A tryptophan on a β-strand marks this site on a plasmid stabilization protein from Fodinibius, with helices and further strands around it. The binder is a 94-residue minibinder.

Target: MVIKWTINAQENIRSIRDYLEGEKVHQDTISEVIGDIINVPARLKEHPKSGRKLPELDQENFREIFHNKYRIIYFLPEETPEIIYILNVIHGRQNIQPFLSHIWQRFLN

Starting binder: QNLRSPDTVDVFVDVDELGLKVGESKTAEADYFAEGFFGSAPLLVTATKTSEGEIDATLDPDQIRDGLSFKGATVRVTPVTSIESVSDLEDWLQ

Predicted complex (target, then binder):
């Protein structure tokens, strides 16, 4: 079981860092927040379906977990996945429409 | 047999595993998505790093997977990587 991050998810993390810097958050706190976001998905290796279905979609394979107020949106390509894809990391108050990645829009029915 | 012919195929290319230099090409197995599902087996692709941060891919169109023919399909690349630590992230966010 491996976790792979899309370029969109990587850019989301960069945006979170930039936002926190703009809000004058201490660098040590920023590093802790970002480090936690990277490490929290590791629990999905043991329990890939532990996140809930993404409420914006009616699709079993698109799921999310929360850390603080961040939504870590992930995709399970099959029932017993060997790979978990992290599609996006967004603030929970943000509208998902601007963060829809080119790839997971194609999974929509 | 009735093969389906998707217009597009998305392939997931792990940029860390390949370690390409600009202008370099390597063959790799890549997970793929087409016709509303992930393939049950990877496609063999040729990935080329065209510039810093940019990967293109081609595939032998005669490959058949999951009842699909990829003749005429547009190949789209989704670059992926593993981020296991803050050190990995700092390298990546440069």
């Amino acid at each position: 079981m491996v976790i792979k991050w899309t370029i969109n998810a990587q850019e989301n993390i960069r945006s979170i860092r930039d936002y926190l810097e703009g809000e004058k958050v201490h660098q040590d706190t920023i590093s802790e927040v970002i480090g936690d976001i990277i490490n929290v998905p590791a629990r999905l290796k043991e329990h890939p379906k532990s996140g809930r279905k993404l409420p914006e979609l009616d699709q079993e394979n698109f799921r999310e977990i929360f850390h603080n107020k961040y939504r870590i949106i992930y995709f399970l390509p099959e029932e017993t996945p060997e790979i978990i894809y992290i599609l996006n990391v967004i603030h929970g108050r943000q509208n998902i429409q601007p963060f829809l990645s080119h790839i997971w829009q194609r999974f929509l029915n | 047999q009735n093969l389906r012919s998707p217009d597009t195929v998305d392939v997931f290319v792990d940029v860390d595993e390949l370690g390409l230099k600009v202008g370099e090409s390597k063959t790799a197995e890549a997970d793929y998505f087409a016709e509303g599902f992930f393939g049950s087996a990877p496609l063999l692709v040729t990935a080329t790093k065209t510039s810093e941060g940019e990967i293109d891919a081609t595939l032998d169109p005669d490959q058949i997977r999951d009842g699909l023919s990829f003749k005429g399909a547009t190949v789209r690349v989704t670059p992926v990587t593993s981020i296991e630590s803050v050190s990995d992230l700092e390298d990546w966010l440069q």

All structures here are models, and every statement about binding is a prediction drawn from them, not a measurement.

Initially, binder Pro79 and Thr81 form backbone hydrogen bonds with target Ile7 and that tryptophan, Trp5. Each mutant is compared with the baseline, the best design so far.

## Positions 38 and 80

In Phe38Trp + Val80Gln, the original phenylalanine touches target Phe75, Pro77 and Tyr85, and the valine touches target Lys4, Trp5, Thr6 and Tyr85. Predicted binding worsens, and no reliable complex emerges. A larger ring or a polar replacement for valine could each disturb the packing.

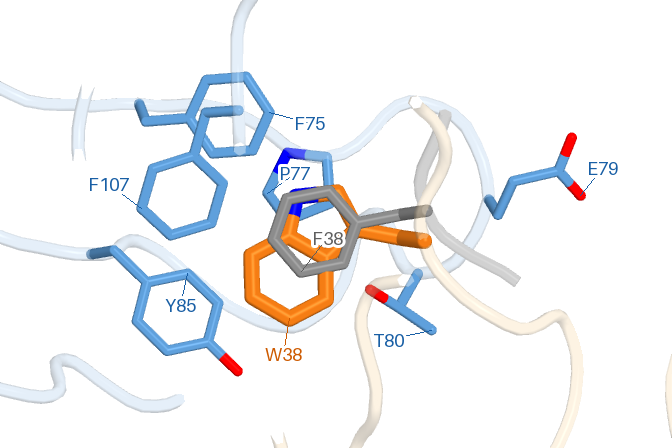
Phe38Trp near target Phe75, Pro77 and Tyr85, with the old side chain gray, the new orange and target residues blue. In every panel, a dashed line is a polar contact in that particular model; only those that persist from model to model count as bonds in the text.

## Position 33

Phe33Tyr adds a hydroxyl to a ring lying against target Arg106 and Phe107. Placed in the baseline, it leaves predicted binding about where it was. Tyrosine keeps both contacts and reaches target Phe75, suggesting the ring matters more than its tip. It is not retained.

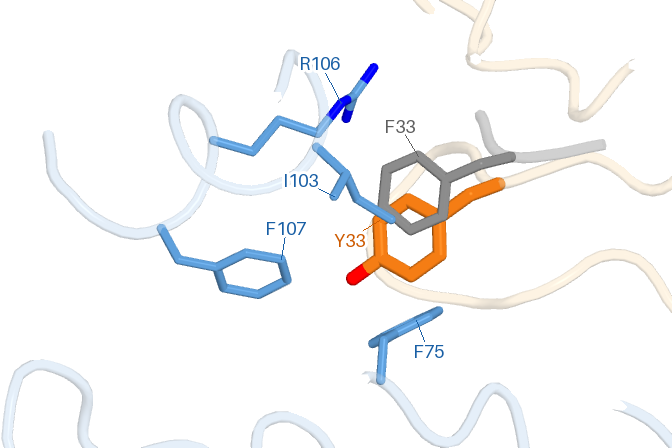
Phe33Tyr with target Phe75, Arg106 and Phe107.

## Positions 82 and 86

Ser82Pro + Val86Glu replaces a loop serine grazing target Ile3 and Lys4 and a helical valine grazing target Ser31 and Gly35. With this pair, we see tighter predicted binding, and both are carried forward. Proline remains marginal, while Glu86 forms a salt bridge with target Arg17 and packs against Ile34. That bridge plausibly helps, although proline may also stiffen the loop.

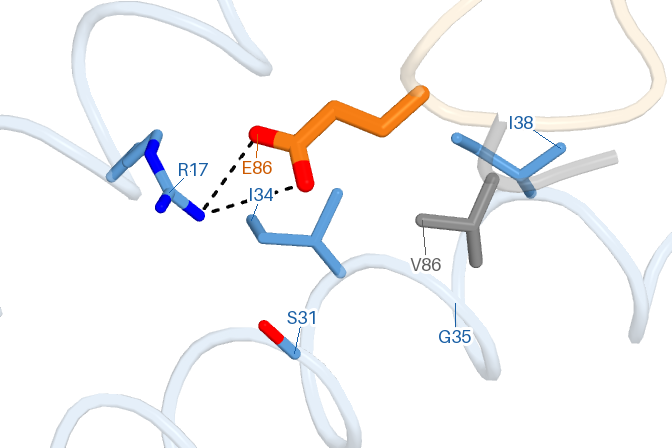
Val86Glu with target Arg17 and Ile34.

## Positions 83 and 92

Ile83Ser + Trp92Tyr alters two loop residues: isoleucine contacts target Trp5, Gln10 and Ile38, and tryptophan contacts target Ile7 and Gln10. The pair greatly weakens the modelled interaction, leaving no dependable pose. Both substitutions remove nonpolar surface, so either could be responsible.

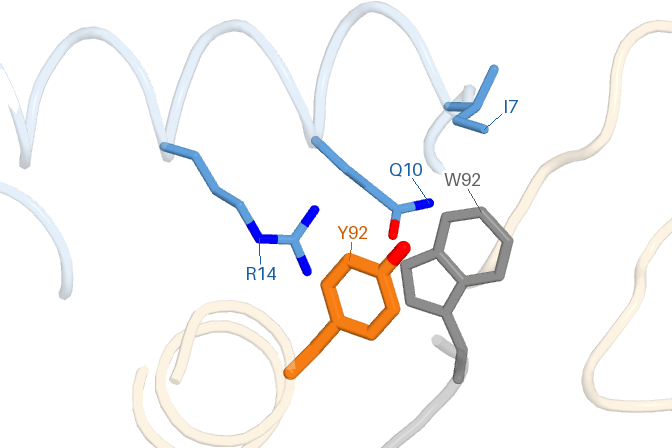
Trp92Tyr laid onto the earlier pose, with target Ile7, Gln10 and Arg14.

## Positions 33 and 84

In Phe33Tyr + Glu84Ala, the starting ring rests on target Phe107, while the glutamate only brushes target Ile38 and Asn39. Predicted binding worsens sharply, and the binder's placement becomes uncertain. Tyrosine's earlier neutrality casts suspicion on Glu84Ala, but the baseline has since changed, and the glutamate's sparse contacts offer no explanation.

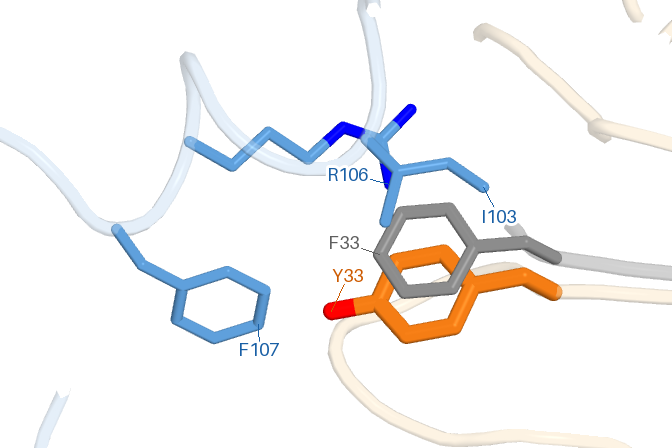
Phe33Tyr with target Ile103, Arg106 and Phe107.

## Position 86

Glu86Ile replaces the side chain that pairs with target Arg17 and touches Ile34. It shifts predicted binding unfavorably. Isoleucine packs against target Ser31 and Ile34 but cannot form the salt bridge, and nonpolar contact apparently does not compensate.

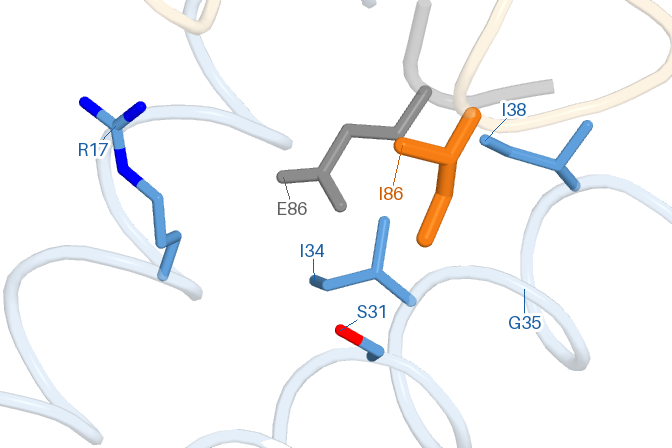
Glu86Ile with target Arg17, Ser31 and Ile34.

## Positions 33 and 78

Phe33Arg + Thr78Gln changes the ring against target Phe107 and a strand threonine against target Thr6. Introducing them gives much looser predicted binding and no trustworthy pose. Arginine would bring positive charge near target Arg106 and sacrifice aromatic packing, though this pair cannot separate the two effects.

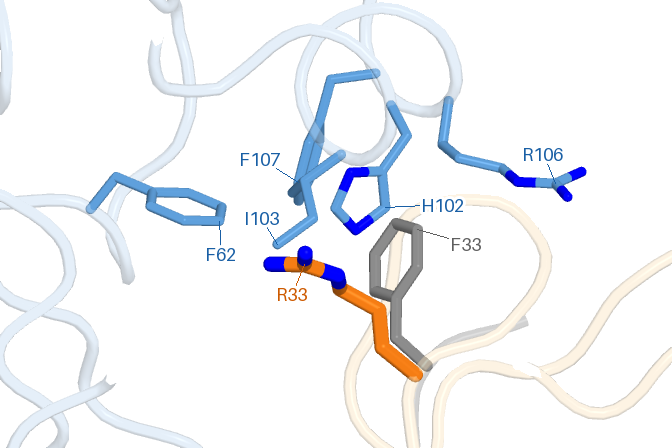
Phe33Arg laid onto the earlier pose, with target Phe62, Arg106 and Phe107.

## Positions 83 and 90

Ile83Val + Glu90Asn shortens the isoleucine contacting target Trp5, Gln10 and Ile38, and neutralizes a helical glutamate skimming target Arg14. The pair weakens the predicted interaction. Valine keeps Trp5 and gains a backbone hydrogen bond to target Ile3, but loses Gln10 and Ile38; asparagine makes no lasting contact. Binder Glu86 also loses its salt bridge, so the cost may extend beyond the mutated sites.

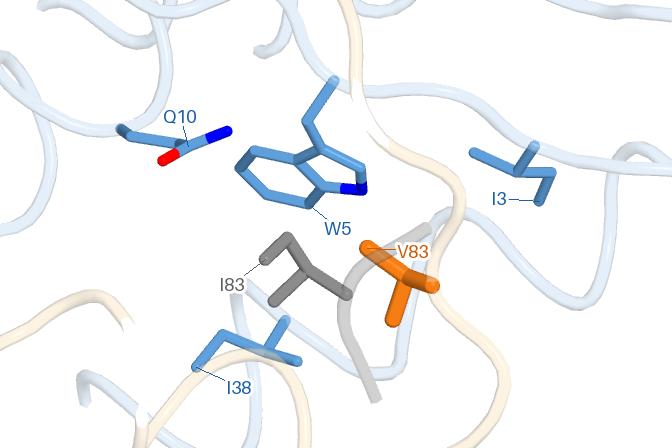
Ile83Val with target Ile3, Trp5, Gln10 and Ile38.

## Positions 37 and 42

Phe37Asn + Pro42Arg changes two loop residues without steady target contacts. Predicted binding improves, and both join the baseline. Asn37 stays uninvolved, whereas Arg42 forms a salt bridge with target Glu82. This added charge pair is the likeliest contributor, although neither mutation is tested alone.

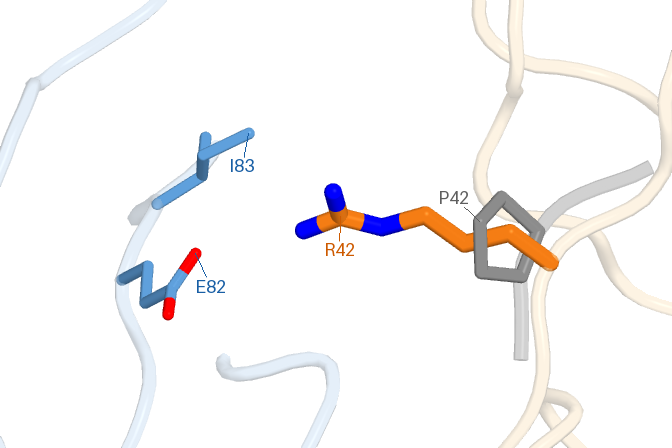
Pro42Arg with target Glu82 and Ile83.

## Positions 13 and 76

Val13Ile + Arg76Gln alters a strand valine with no regular target contact and an arginine that touches target His102 near the like-charged Arg106. The pair leaves predicted binding essentially in place and is not kept. Isoleucine remains uninvolved, and glutamine hydrogen-bonds to target Arg106. Relief of repulsion may be offset by lost packing on His102.

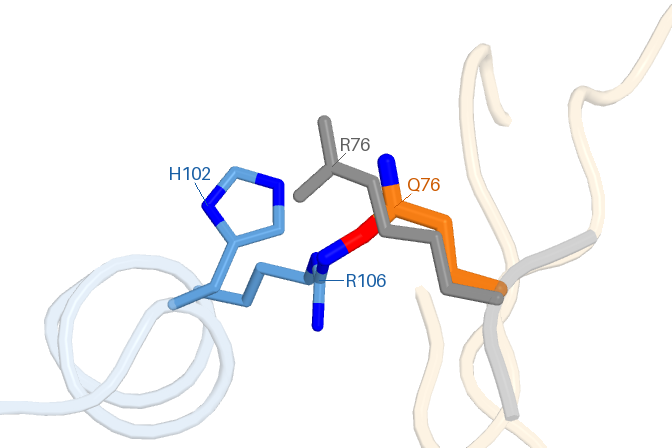
Arg76Gln with target His102 and Arg106.

## Positions 10 and 14

Asp10Glu + Asp14Glu lengthens two strand residues. Asp10 engages target His102, Ile103 and Arg106, while Asp14 forms a salt bridge with target Lys4. Here we see far looser predicted binding, without a credible pose. Charge is conserved, so the extra reach or flexibility at one or both positions probably fits poorly.

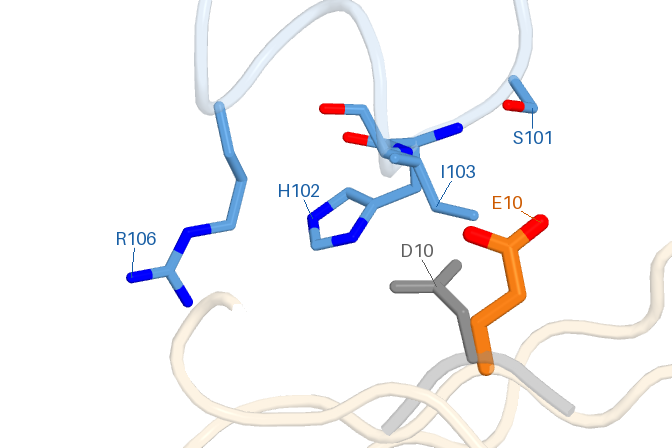
Asp10Glu with target His102, Ile103 and Arg106.

## Positions 38 and 80

Phe38Trp + Val80Asp replaces the ring now touching target Phe75 and the valine against target Lys4, Trp5, Thr6 and Tyr85. This combination severely weakens the predicted interaction, and no reliable pose forms. Burying a carboxylate at position 80 would be costly, but both mutants at this position include Phe38Trp, so the cause remains unresolved.

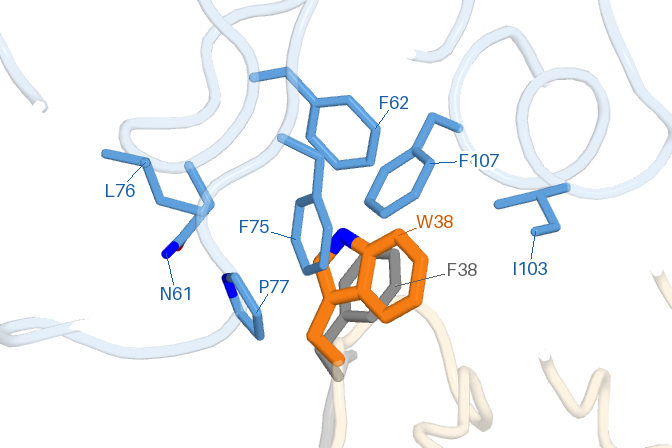
Phe38Trp laid onto the earlier pose, with target Asn61, Phe75 and Pro77.

## Positions 10 and 82

Asp10Leu + Pro82Glu removes the aspartate bonded to target His102 and Arg106 and a proline grazing target Val2, Ile3 and Lys4. Predicted binding holds, and the baseline stands. Leucine contacts target Phe107, the new glutamate contacts target Val2, and binder Arg42 loses its salt bridge. New packing may balance the lost polar bonds; binder Asp10's charge appears dispensable here.

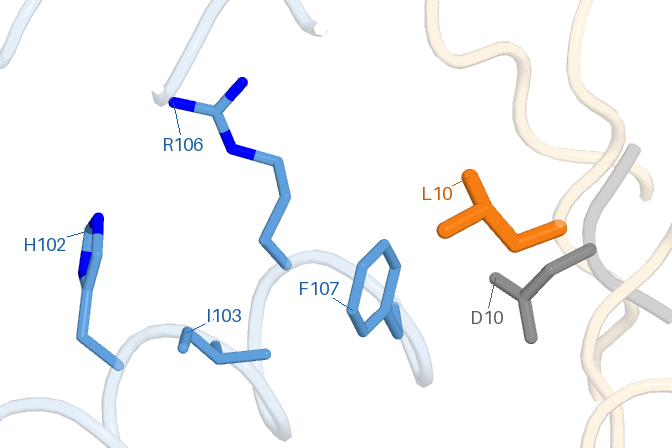
Asp10Leu with target His102, Arg106 and Phe107.

## Position 86

Glu86Asn puts a shorter, neutral amide in place of the glutamate against target Arg17 and Ile34. Predicted binding shifts unfavorably. Asparagine only skims target Gly35 and Asn39. Together with the isoleucine mutant, this suggests the position benefits from a negative charge that reaches Arg17.

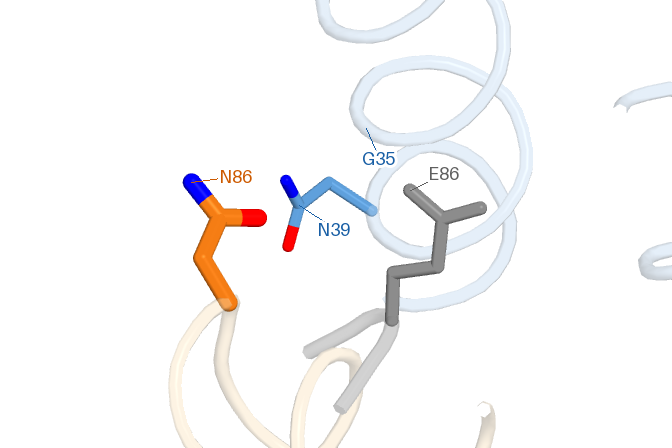
Glu86Asn with target Gly35 and Asn39, the old binder laid onto the new pose.

## Position 68

Leu68Val trims a loop residue that makes no steady target contact. Introducing it yields tighter predicted binding, and it is retained. Valine is equally uninvolved, but binder Phe12 gains target Phe75 and Leu87, and binder Asp31 gains target Pro77, while binder Phe38 and Trp92 each lose a contact. The effect is presumably indirect; local contacts do not explain it.

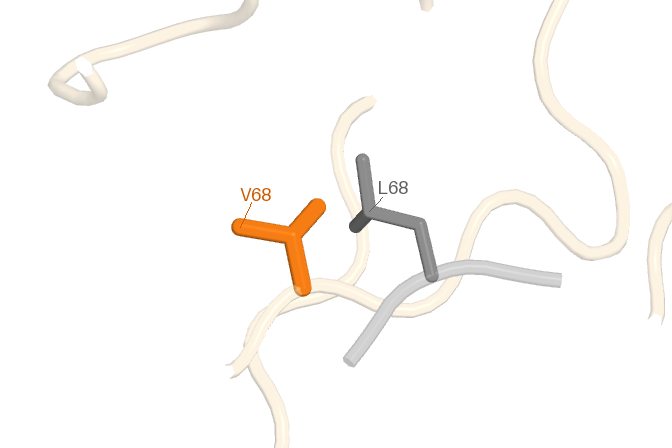
Leu68Val, with no target residue close enough to be drawn.

## Positions 64 and 78

Ile64Val + Thr78Gln changes a loop isoleucine without steady target contact and the threonine against target Thr6. The pair leaves the predicted interaction much the same and is not adopted. Valine remains uninvolved, and glutamine merely brushes target Asn8. This tolerance suggests that Phe33Arg drove the earlier loss, although the baselines differ.

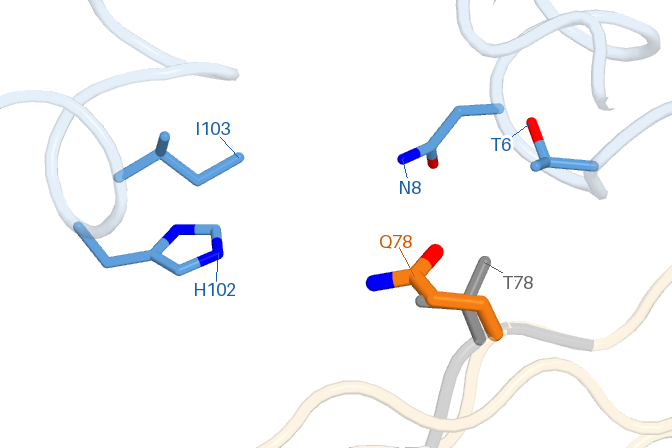
Thr78Gln with target Thr6 and Asn8.

## What the target favors

The best design carries Phe37Asn + Pro42Arg + Leu68Val + Ser82Pro + Val86Glu. It has a confidently modelled interface and far better predicted binding than the start.

Final binder: QNLRSPDTVDVFVDVDELGLKVGESKTAEADYFAEGNFGSARLLVTATKTSEGEIDATLDPDQIRDGVSFKGATVRVTPVTPIESESDLEDWLQ

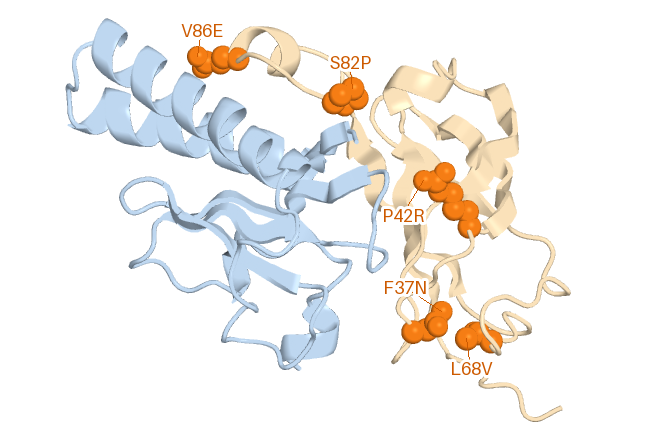
The final complex, target pale blue and binder pale orange, with side chains differing from the start as orange spheres.

The predictions favor backbone pairing of binder residues 79 and 81 with target Ile7 and Trp5, flanked by nonpolar packing. Binder Val80 and Ile83 both contact Trp5, while Leu89 and Trp92 cover the helix bearing target Ile7, Gln10 and Ile13. Aromatic rings at binder positions 12 and 33 suit the patch around target Phe75, Tyr85 and Phe107.

Complementary charges complete the site: binder Glu86 with target Arg17, binder Asp14 with target Lys4, and binder Arg42 with target Glu82. Only the glutamate at 86 is supported by single mutations. Binder positions 76 and 78 appear more permissive.

The predictions discourage neutralizing binder Glu86. Less certainly, because the mutations come in pairs, they disfavor shrinking Ile83 or Trp92, combining tryptophan at 38 with a polar residue at 80, placing arginine at 33, removing Glu84, and lengthening Asp10 and Asp14 together.